# Antibody Fv substitutions against a Serratia zinc ribbon protein

The site on this zinc ribbon domain-containing protein from Serratia posed a mixed chemical problem. Its largely helical surface placed acidic and basic side chains beside hydrophobic ones, and covering such a surface risks stripping water from charges without supplying new partners. All structures and binding effects described here were computed, not measured.

Target sequence: MVIFSKRSQPQVNGTIKCPFCAELINPEAIKCKHCGSDVSEHMASPQSASFSLRDIDYTTLLVRSDNLVSLDDGVVKTLAEKMKKQSKSVYPSHIFAEYQGDVTYVKYLLPSTLQEDFVKRLKYWIGRG

Starting Fv: VH: EVQLVQSGAEVKKPGESLKISCKGSGYTIANYGMHWVRQAPGQRLEWMGSIEKNLNKIAYNQKFKDRFVFSLDTSVSTAYLQISSLKAEDTAVYYCARSYRTRMDYWGQGTTVTVSS VL: DIQMTQSPSSVSASVGDRVTITCSASQGEHVILNWYQQKPGKAPKLLIYHASTLQSGVPSRFSGSGSGTDFTLTISSLQPEDFATYYCQYIYAGVYTFGGGTKLEIK

Folding the sequences together gives this model.
Amino acid sequence: MVIFSKRSQPQVNGTIKCPFCAELINPEAIKCKHCGSDVSEHMASPQSASFSLRDIDYTTLLVRSDNLVSLDDGVVKTLAEKMKKQSKSVYPSHIFAEYQGDVTYVKYLLPSTLQEDFVKRLKYWIGRG
Amino acid sequence: EVQLVQSGAEVKKPGESLKISCKGSGYTIANYGMHWVRQAPGQRLEWMGSIEKNLNKIAYNQKFKDRFVFSLDTSVSTAYLQISSLKAEDTAVYYCARSYRTRMDYWGQGTTVTVSS
Amino acid sequence: DIQMTQSPSSVSASVGDRVTITCSASQGEHVILNWYQQKPGKAPKLLIYHASTLQSGVPSRFSGSGSGTDFTLTISSLQPEDFATYYCQYIYAGVYTFGGGTKLEIK
Repeated sequence: MVIFSKRSQPQVNGTIKCPFCAELINPEAIKCKHCGSDVSEHMASPQSASFSLRDIDYTTLLVRSDNLVSLDDGVVKTLAEKMKKQSKSVYPSHIFAEYQGDVTYVKYLLPSTLQEDFVKRLKYWIGRG
Repeated sequence: EVQLVQSGAEVKKPGESLKISCKGSGYTIANYGMHWVRQAPGQRLEWMGSIEKNLNKIAYNQKFKDRFVFSLDTSVSTAYLQISSLKAEDTAVYYCARSYRTRMDYWGQGTTVTVSS
Repeated sequence: DIQMTQSPSSVSASVGDRVTITCSASQGEHVILNWYQQKPGKAPKLLIYHASTLQSGVPSRFSGSGSGTDFTLTISSLQPEDFATYYCQYIYAGVYTFGGGTKLEIK
């Protein structure tokens, strides 16, 4: 009878199928290691022009002064503003939840003494205004 | 595909200045960090710093905070490294590299700079 | 700041050999370590990121391991195209630091 087309589904163990050759690849892949196809539009981001929290260089969140490393709160504020602008929600808790996986990813790249401060400052700026 | 294409080799005298370009294609250059890395003849790679346009942030390695200026022009998808008051010790290959999730996944071909005489 | 010691500085090996290269940091906390391959006259190429994750398009004979302060790049069966200089790259507290490099030469 009528056959409905089905799309490939995410695969076990944090790998996914390449949309071109069906071989398993890293979810973060830009190119398929098996067939060489550019998978960036299908895998990492549906919008190549959009801002993605995971794509930032986390070192931009840091400032050094007299051998001390601290958060650059102005950069954290800018990050929060971009998250709010991209989000479909106006509610701070929903905006944060939408990015929770990405925030956790970036958080654990920071020095341990700054990790909770990063989350606290990010929530603060998402809640402002 | 992502590509970074740098301007050609430069031969300069001490005290002169130069500007290296790094044109990005296949992605939105403003959405990623752009790093500069130099390599003097026979020496290791040396991180110079980065520019992240979307966060309005420029970070310099302390060694390179004087005489070296990073910039990015999104209208032509090009990053720039400007070096002033060139010294013989600035003789090196200069690379631009895109950062993606704390790694340099795409590199320019390098620009050879020779400062002598 | 944290110093990186990459060793050996050079190694001579034959096709088919297993090669191990190490990088050690003087201290470590939330260290991100990447590995790059550089051939003469060419830009570096990312091999492994975050200590053990293989970059797309890199052959599976390359592997990375380690955590804390000690990290290892292993080439399980050396191929002719693997003769190059290898660099670790350590990221800590907003600073990127390259190791001294390991030149891998054909025996």

Numbering runs sequentially along each chain. Binder residues are marked VH or VL; unmarked residues belong to the target.

1. The first round changed VH leucine 55 to phenylalanine in CDR-H2, where the leucine had rested against Ile56, Val75 and Leu79. The substitution was predicted to boost binding, and the variant became the current lead. In a shifted pose, the ring kept those neighbours and added Thr60, Thr78 and Lys82, suggesting fuller coverage of this partly hydrophobic patch.

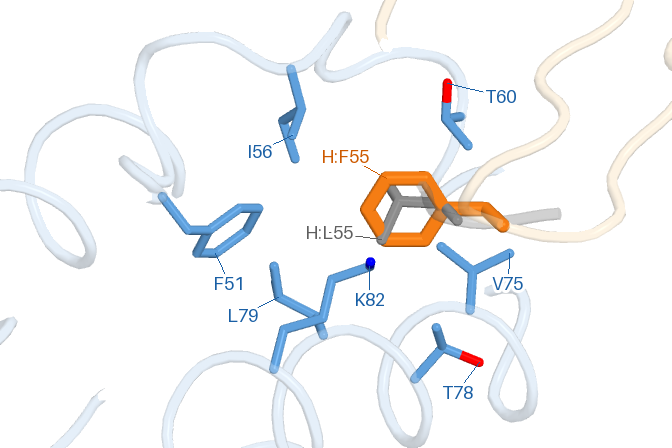
VH leucine 55 to phenylalanine near Ile56, Val75 and Leu79, with the old side chain gray, the new one orange and target residues blue. Here and below, any dashes link polar atoms that lie close in one sampled model; some don't hold up in repeat predictions, and the text doesn't count them.

2. This round combined VH lysine 57 to arginine, VH tyrosine 100 to leucine and VL glutamate 29 to aspartate. The lysine had paired with Asp72 and the backbone of Thr60 and Leu62; the tyrosine had hydrogen-bonded to Asp55, and the glutamate to Ser112. The result was a large predicted loss, and the lead stood. The variant could not be placed reliably, leaving the cause unresolved.

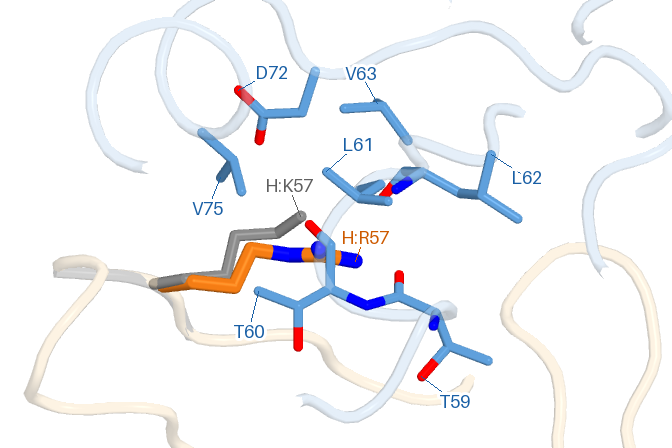
VH lysine 57 to arginine, overlaid on the earlier pose near Thr60, Leu62 and Asp72.

3. VH arginine 101 to proline altered a CDR-H3 residue that had hydrogen-bonded to the backbone of Arg54 and Asp55. The variant was expected to be a much weaker binder and was dropped. Proline only rested against Asp55, and VH His35 and VH Ser99 lost their bonds to Asp57 as the pose moved. Lacking both the long side chain and a backbone NH, proline probably disrupted the loop's polar network.

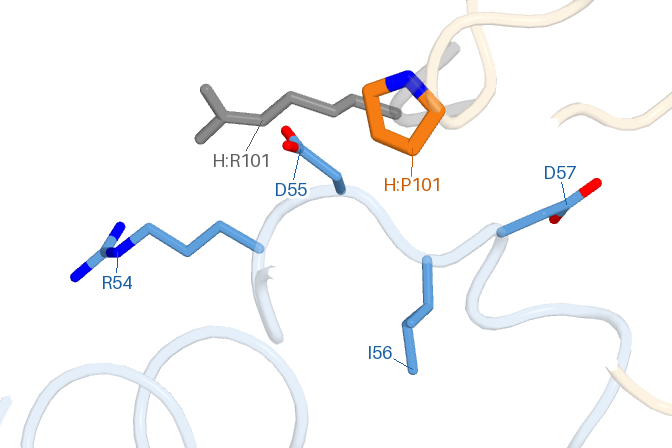
VH arginine 101 to proline beside Arg54 and Asp55, with the old binder overlaid on the new pose.

4. VH phenylalanine 55 to aspartate came with VL alanine 93 to valine. The ring had covered the Val75 and Leu79 patch, while the alanine's backbone had bonded to Arg64. The calculation strongly disfavored the pair, which was discarded. No dependable structure emerged, though placing a carboxylate against hydrophobic side chains was a plausible cost.

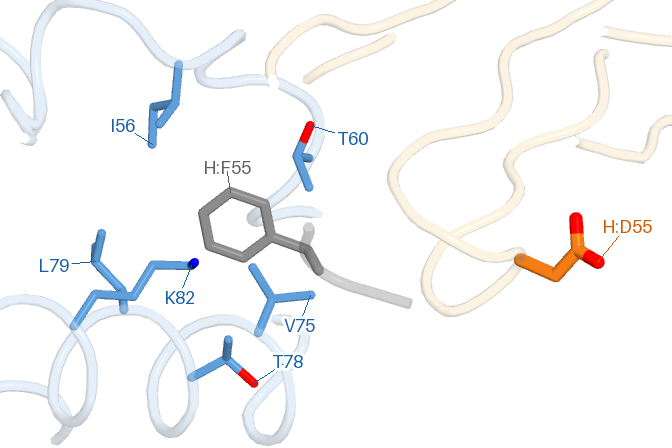
VH phenylalanine 55 to aspartate, overlaid on the earlier pose near Ile56, Val75 and Leu79.

5. Next came VH arginine 101 to histidine and VL isoleucine 91 to leucine. The arginine had engaged Arg54 and Asp55, and the isoleucine Tyr58. Together the changes were predicted to diminish binding sharply, and neither was kept. Histidine bonded to Asp55 but not Arg54, leucine added Thr59, and VH His35 lost its bond to Asp57. Histidine's shorter reach may have contributed, although its effect was not isolated.

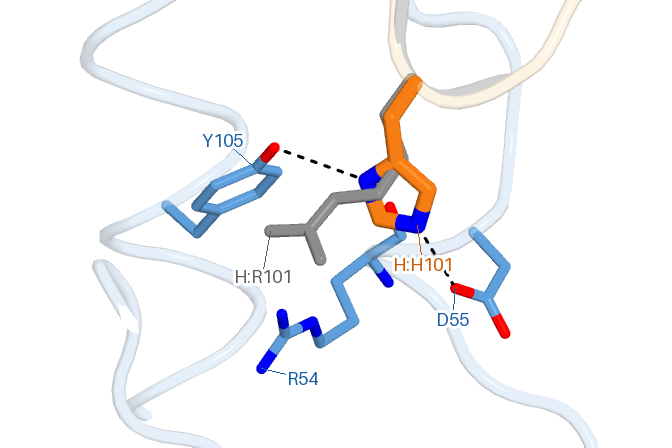
VH arginine 101 to histidine near Arg54, Asp55 and Tyr105, with the old binder overlaid on the new pose.

6. This round returned VH phenylalanine 55 to leucine and changed VL tyrosine 92 to phenylalanine and VL tyrosine 96 to arginine. VH Phe55 had covered the hydrophobic patch; in CDR-L3, VL Tyr92 had grazed Tyr58 and VL Tyr96 had bonded to Thr59. The variant was a better predicted binder and became the current lead. With the pose shifted, VL Arg96 formed a salt bridge with Asp57, VL Phe92 lay against Arg64 and Val69, and VH Leu55 still met Val75 and Leu79. The charge pair plausibly offset hydrogen bonds lost at Asp57, but the gain belonged to the combination.

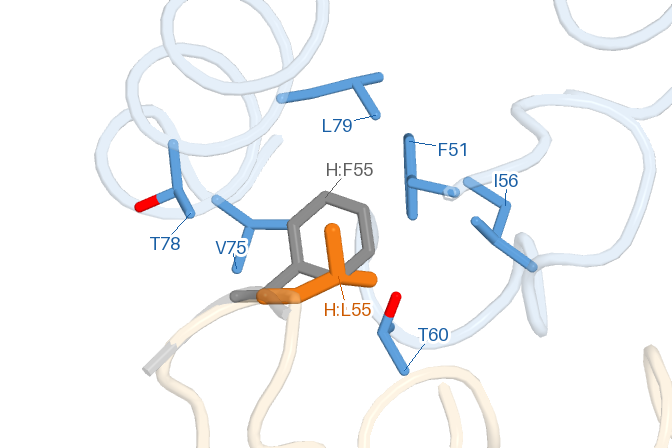
VH phenylalanine 55 to leucine near Phe51, Val75 and Leu79, with the old binder overlaid on the new pose.

7. VH glutamate 52 to tyrosine accompanied VH asparagine 54 to tyrosine in CDR-H2. The glutamate had touched Thr60, and the asparagine had hydrogen-bonded to Lys82. The pair gave a predicted gain and was carried forward. The pose adjusted, with VH Tyr52 bonding to Asp57 while retaining Thr60, and VH Tyr54 lying against Ile56 and Lys82. Added aromatic packing, removal of an acid near Asp57, or both could have helped.

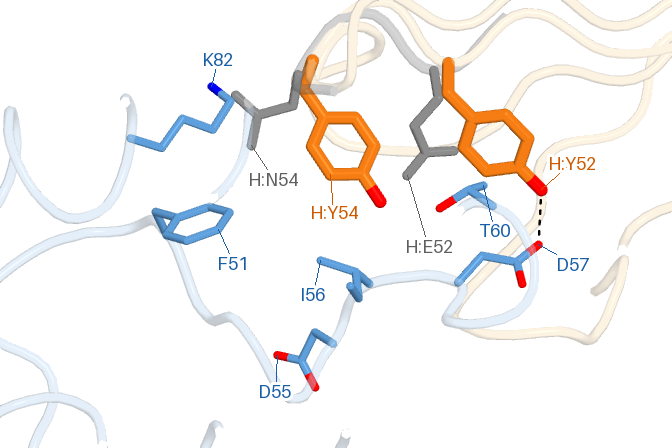
VH glutamate 52 to tyrosine and VH asparagine 54 to tyrosine among Ile56, Asp57, Thr60 and Lys82.

8. VL isoleucine 32 to leucine and VL arginine 96 to asparagine replaced residues contacting Tyr58 and Asp57, respectively. The variant was a poorer predicted binder and was set aside. Leucine still met Tyr58, but asparagine found no lasting partner. Losing the salt bridge seemed the likelier cause, despite new CDR-H3 hydrogen bonds to Asp57.

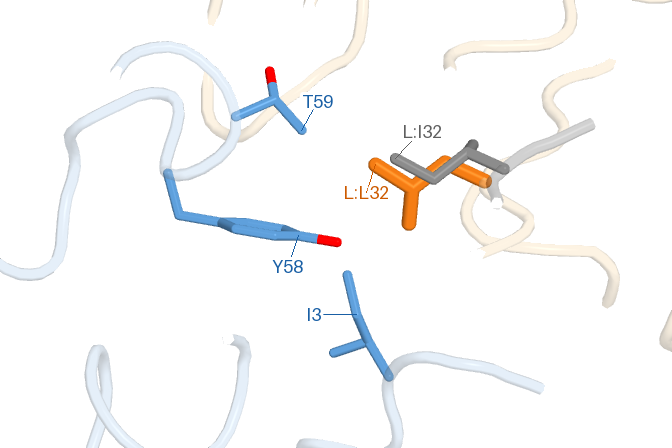
VL isoleucine 32 to leucine beside Tyr58 and Thr59.

9. VH arginine 101 to serine was tried alone. In the current lead, the arginine had a salt bridge to Asp55 and hydrogen bonds to Tyr105 and the Arg54 backbone. The change was predicted to diminish binding and was not retained. Serine made only a backbone hydrogen bond with Asp55, suggesting that arginine's reach and charge mattered.

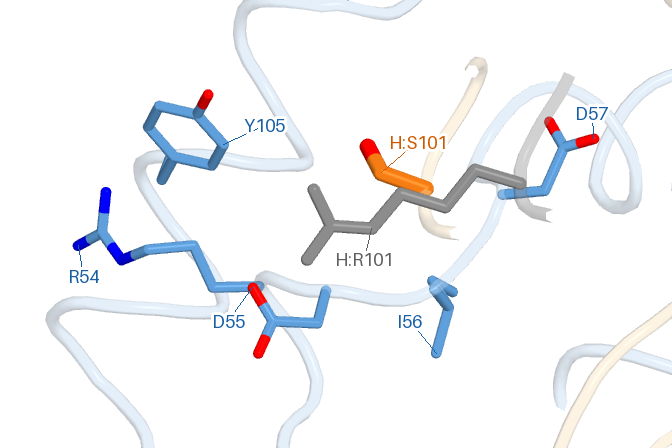
VH arginine 101 to serine near Arg54, Asp55 and Tyr105.

10. VH tyrosine 52 to asparagine was paired with VH leucine 55 to alanine. The tyrosine had engaged Asp57 and Thr60, and the leucine Thr60, Val75 and Leu79. Predicted binding was about the same, so the lead stayed. Asparagine kept only Thr60 and alanine only Val75. New contacts elsewhere, including VH Asn56 against Thr78, may have compensated.

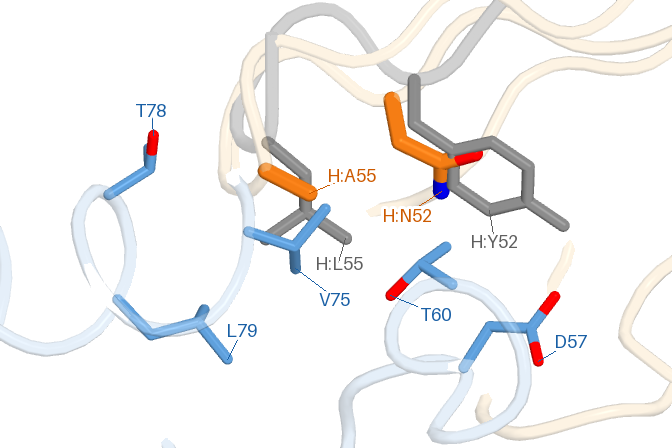
VH tyrosine 52 to asparagine and VH leucine 55 to alanine near Asp57, Thr60 and Val75.

11. This round made VL phenylalanine 92 to tyrosine and VL alanine 93 to valine substitutions. Both old residues had touched Val69, and the ring also Arg64. The calculation showed no clear preference, and the lead remained. Tyrosine gave up Val69 while valine added Leu62 and Val63, possibly an even trade.

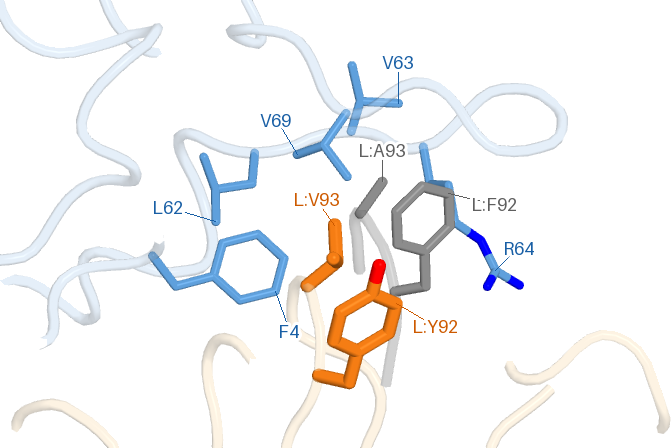
VL phenylalanine 92 to tyrosine and VL alanine 93 to valine beside Leu62, Arg64 and Val69.

12. VH tyrosine 52 to alanine joined VL isoleucine 91 to valine and VL arginine 96 to phenylalanine. The tyrosine and arginine had both engaged Asp57, while the isoleucine had brushed Thr59. The variant was expected to be a weaker binder and was dropped. In the altered pose, alanine and valine scarcely reached the target, and phenylalanine rested on Thr59. As in round 8, loss of the Asp57 charge partner was a likely contributor.

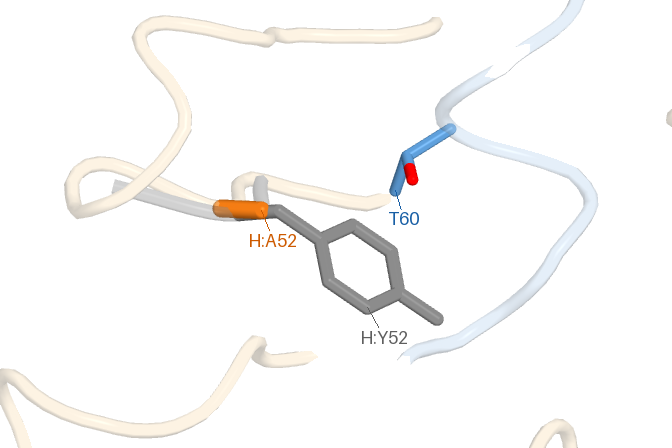
VH tyrosine 52 to alanine near Thr60, with the old binder overlaid on the new pose.

13. VL isoleucine 32 to threonine changed a CDR-L1 residue that had leaned on Tyr58. Predicted binding was essentially unchanged, and the isoleucine was retained. Threonine hydrogen-bonded to Tyr58 in a shifted pose, apparently replacing packing with a polar contact of similar value.

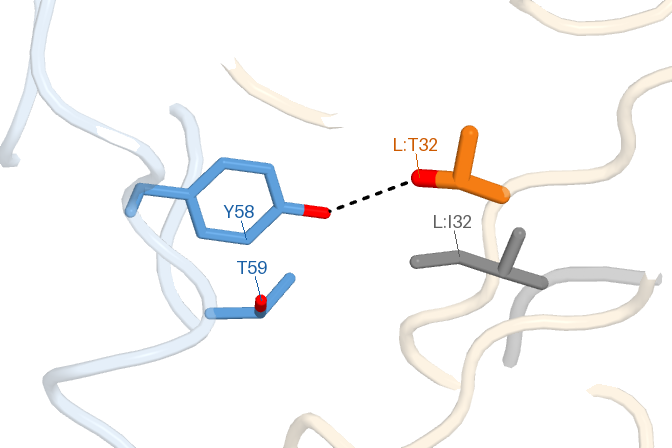
VL isoleucine 32 to threonine beside Tyr58 and Thr59.

14. VH tyrosine 54 to phenylalanine came with VL isoleucine 32 to valine and VL phenylalanine 92 to aspartate. The tyrosine had touched Ile56 and Lys82, the isoleucine Tyr58, and the phenylalanine Arg64 and Val69. The variant was a comparable predicted binder and did not replace the lead. VH Phe54 kept Lys82, VL Val32 kept Tyr58, and VL Asp92 formed a salt bridge with Arg64 that perhaps balanced the lost packing.

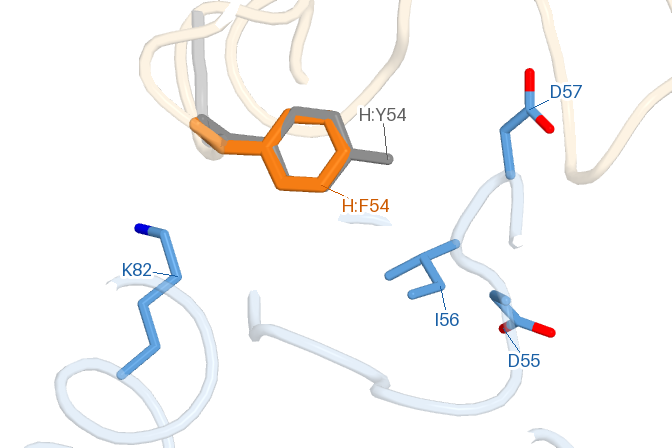
VH tyrosine 54 to phenylalanine near Ile56 and Lys82.

The best design was the round 7 lead, a far better predicted binder than the start, with a confidently modelled interface. Its new residues were VH Tyr52, VH Tyr54, VL Phe92 and VL Arg96.

Final Fv: VH: EVQLVQSGAEVKKPGESLKISCKGSGYTIANYGMHWVRQAPGQRLEWMGSIYKYLNKIAYNQKFKDRFVFSLDTSVSTAYLQISSLKAEDTAVYYCARSYRTRMDYWGQGTTVTVSS VL: DIQMTQSPSSVSASVGDRVTITCSASQGEHVILNWYQQKPGKAPKLLIYHASTLQSGVPSRFSGSGSGTDFTLTISSLQPEDFATYYCQYIFAGVRTFGGGTKLEIK

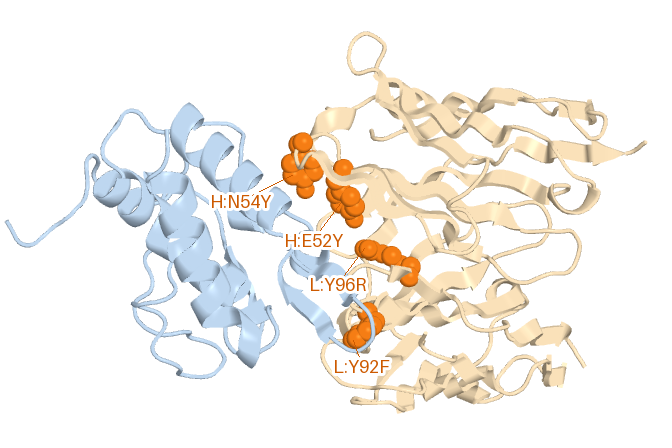
The final complex, with the target pale blue, the binder pale orange and side chains differing from the start as orange spheres.

Overall, the predictions favored long, positive side chains facing the target's aspartates. Support was clearest for VH Arg101 at Asp55, followed by VL Arg96 at Asp57, which changed only in combinations. VH Lys57 at Asp72 and VH Tyr100 at Asp55 extended the modelled polar network but were never varied alone.

Around these anchors, the calculation favored designs with an aromatic ring at VH 54 against Lys82 and a nonpolar residue at VH 55 against Val75. It tolerated smaller residues at VH 52 and VH 55 together, and varied chemistry at VL 32 and VL 92. The predictions argued against replacing either arginine, especially VH Arg101 with proline, and, less certainly, against putting an acid on the hydrophobic patch.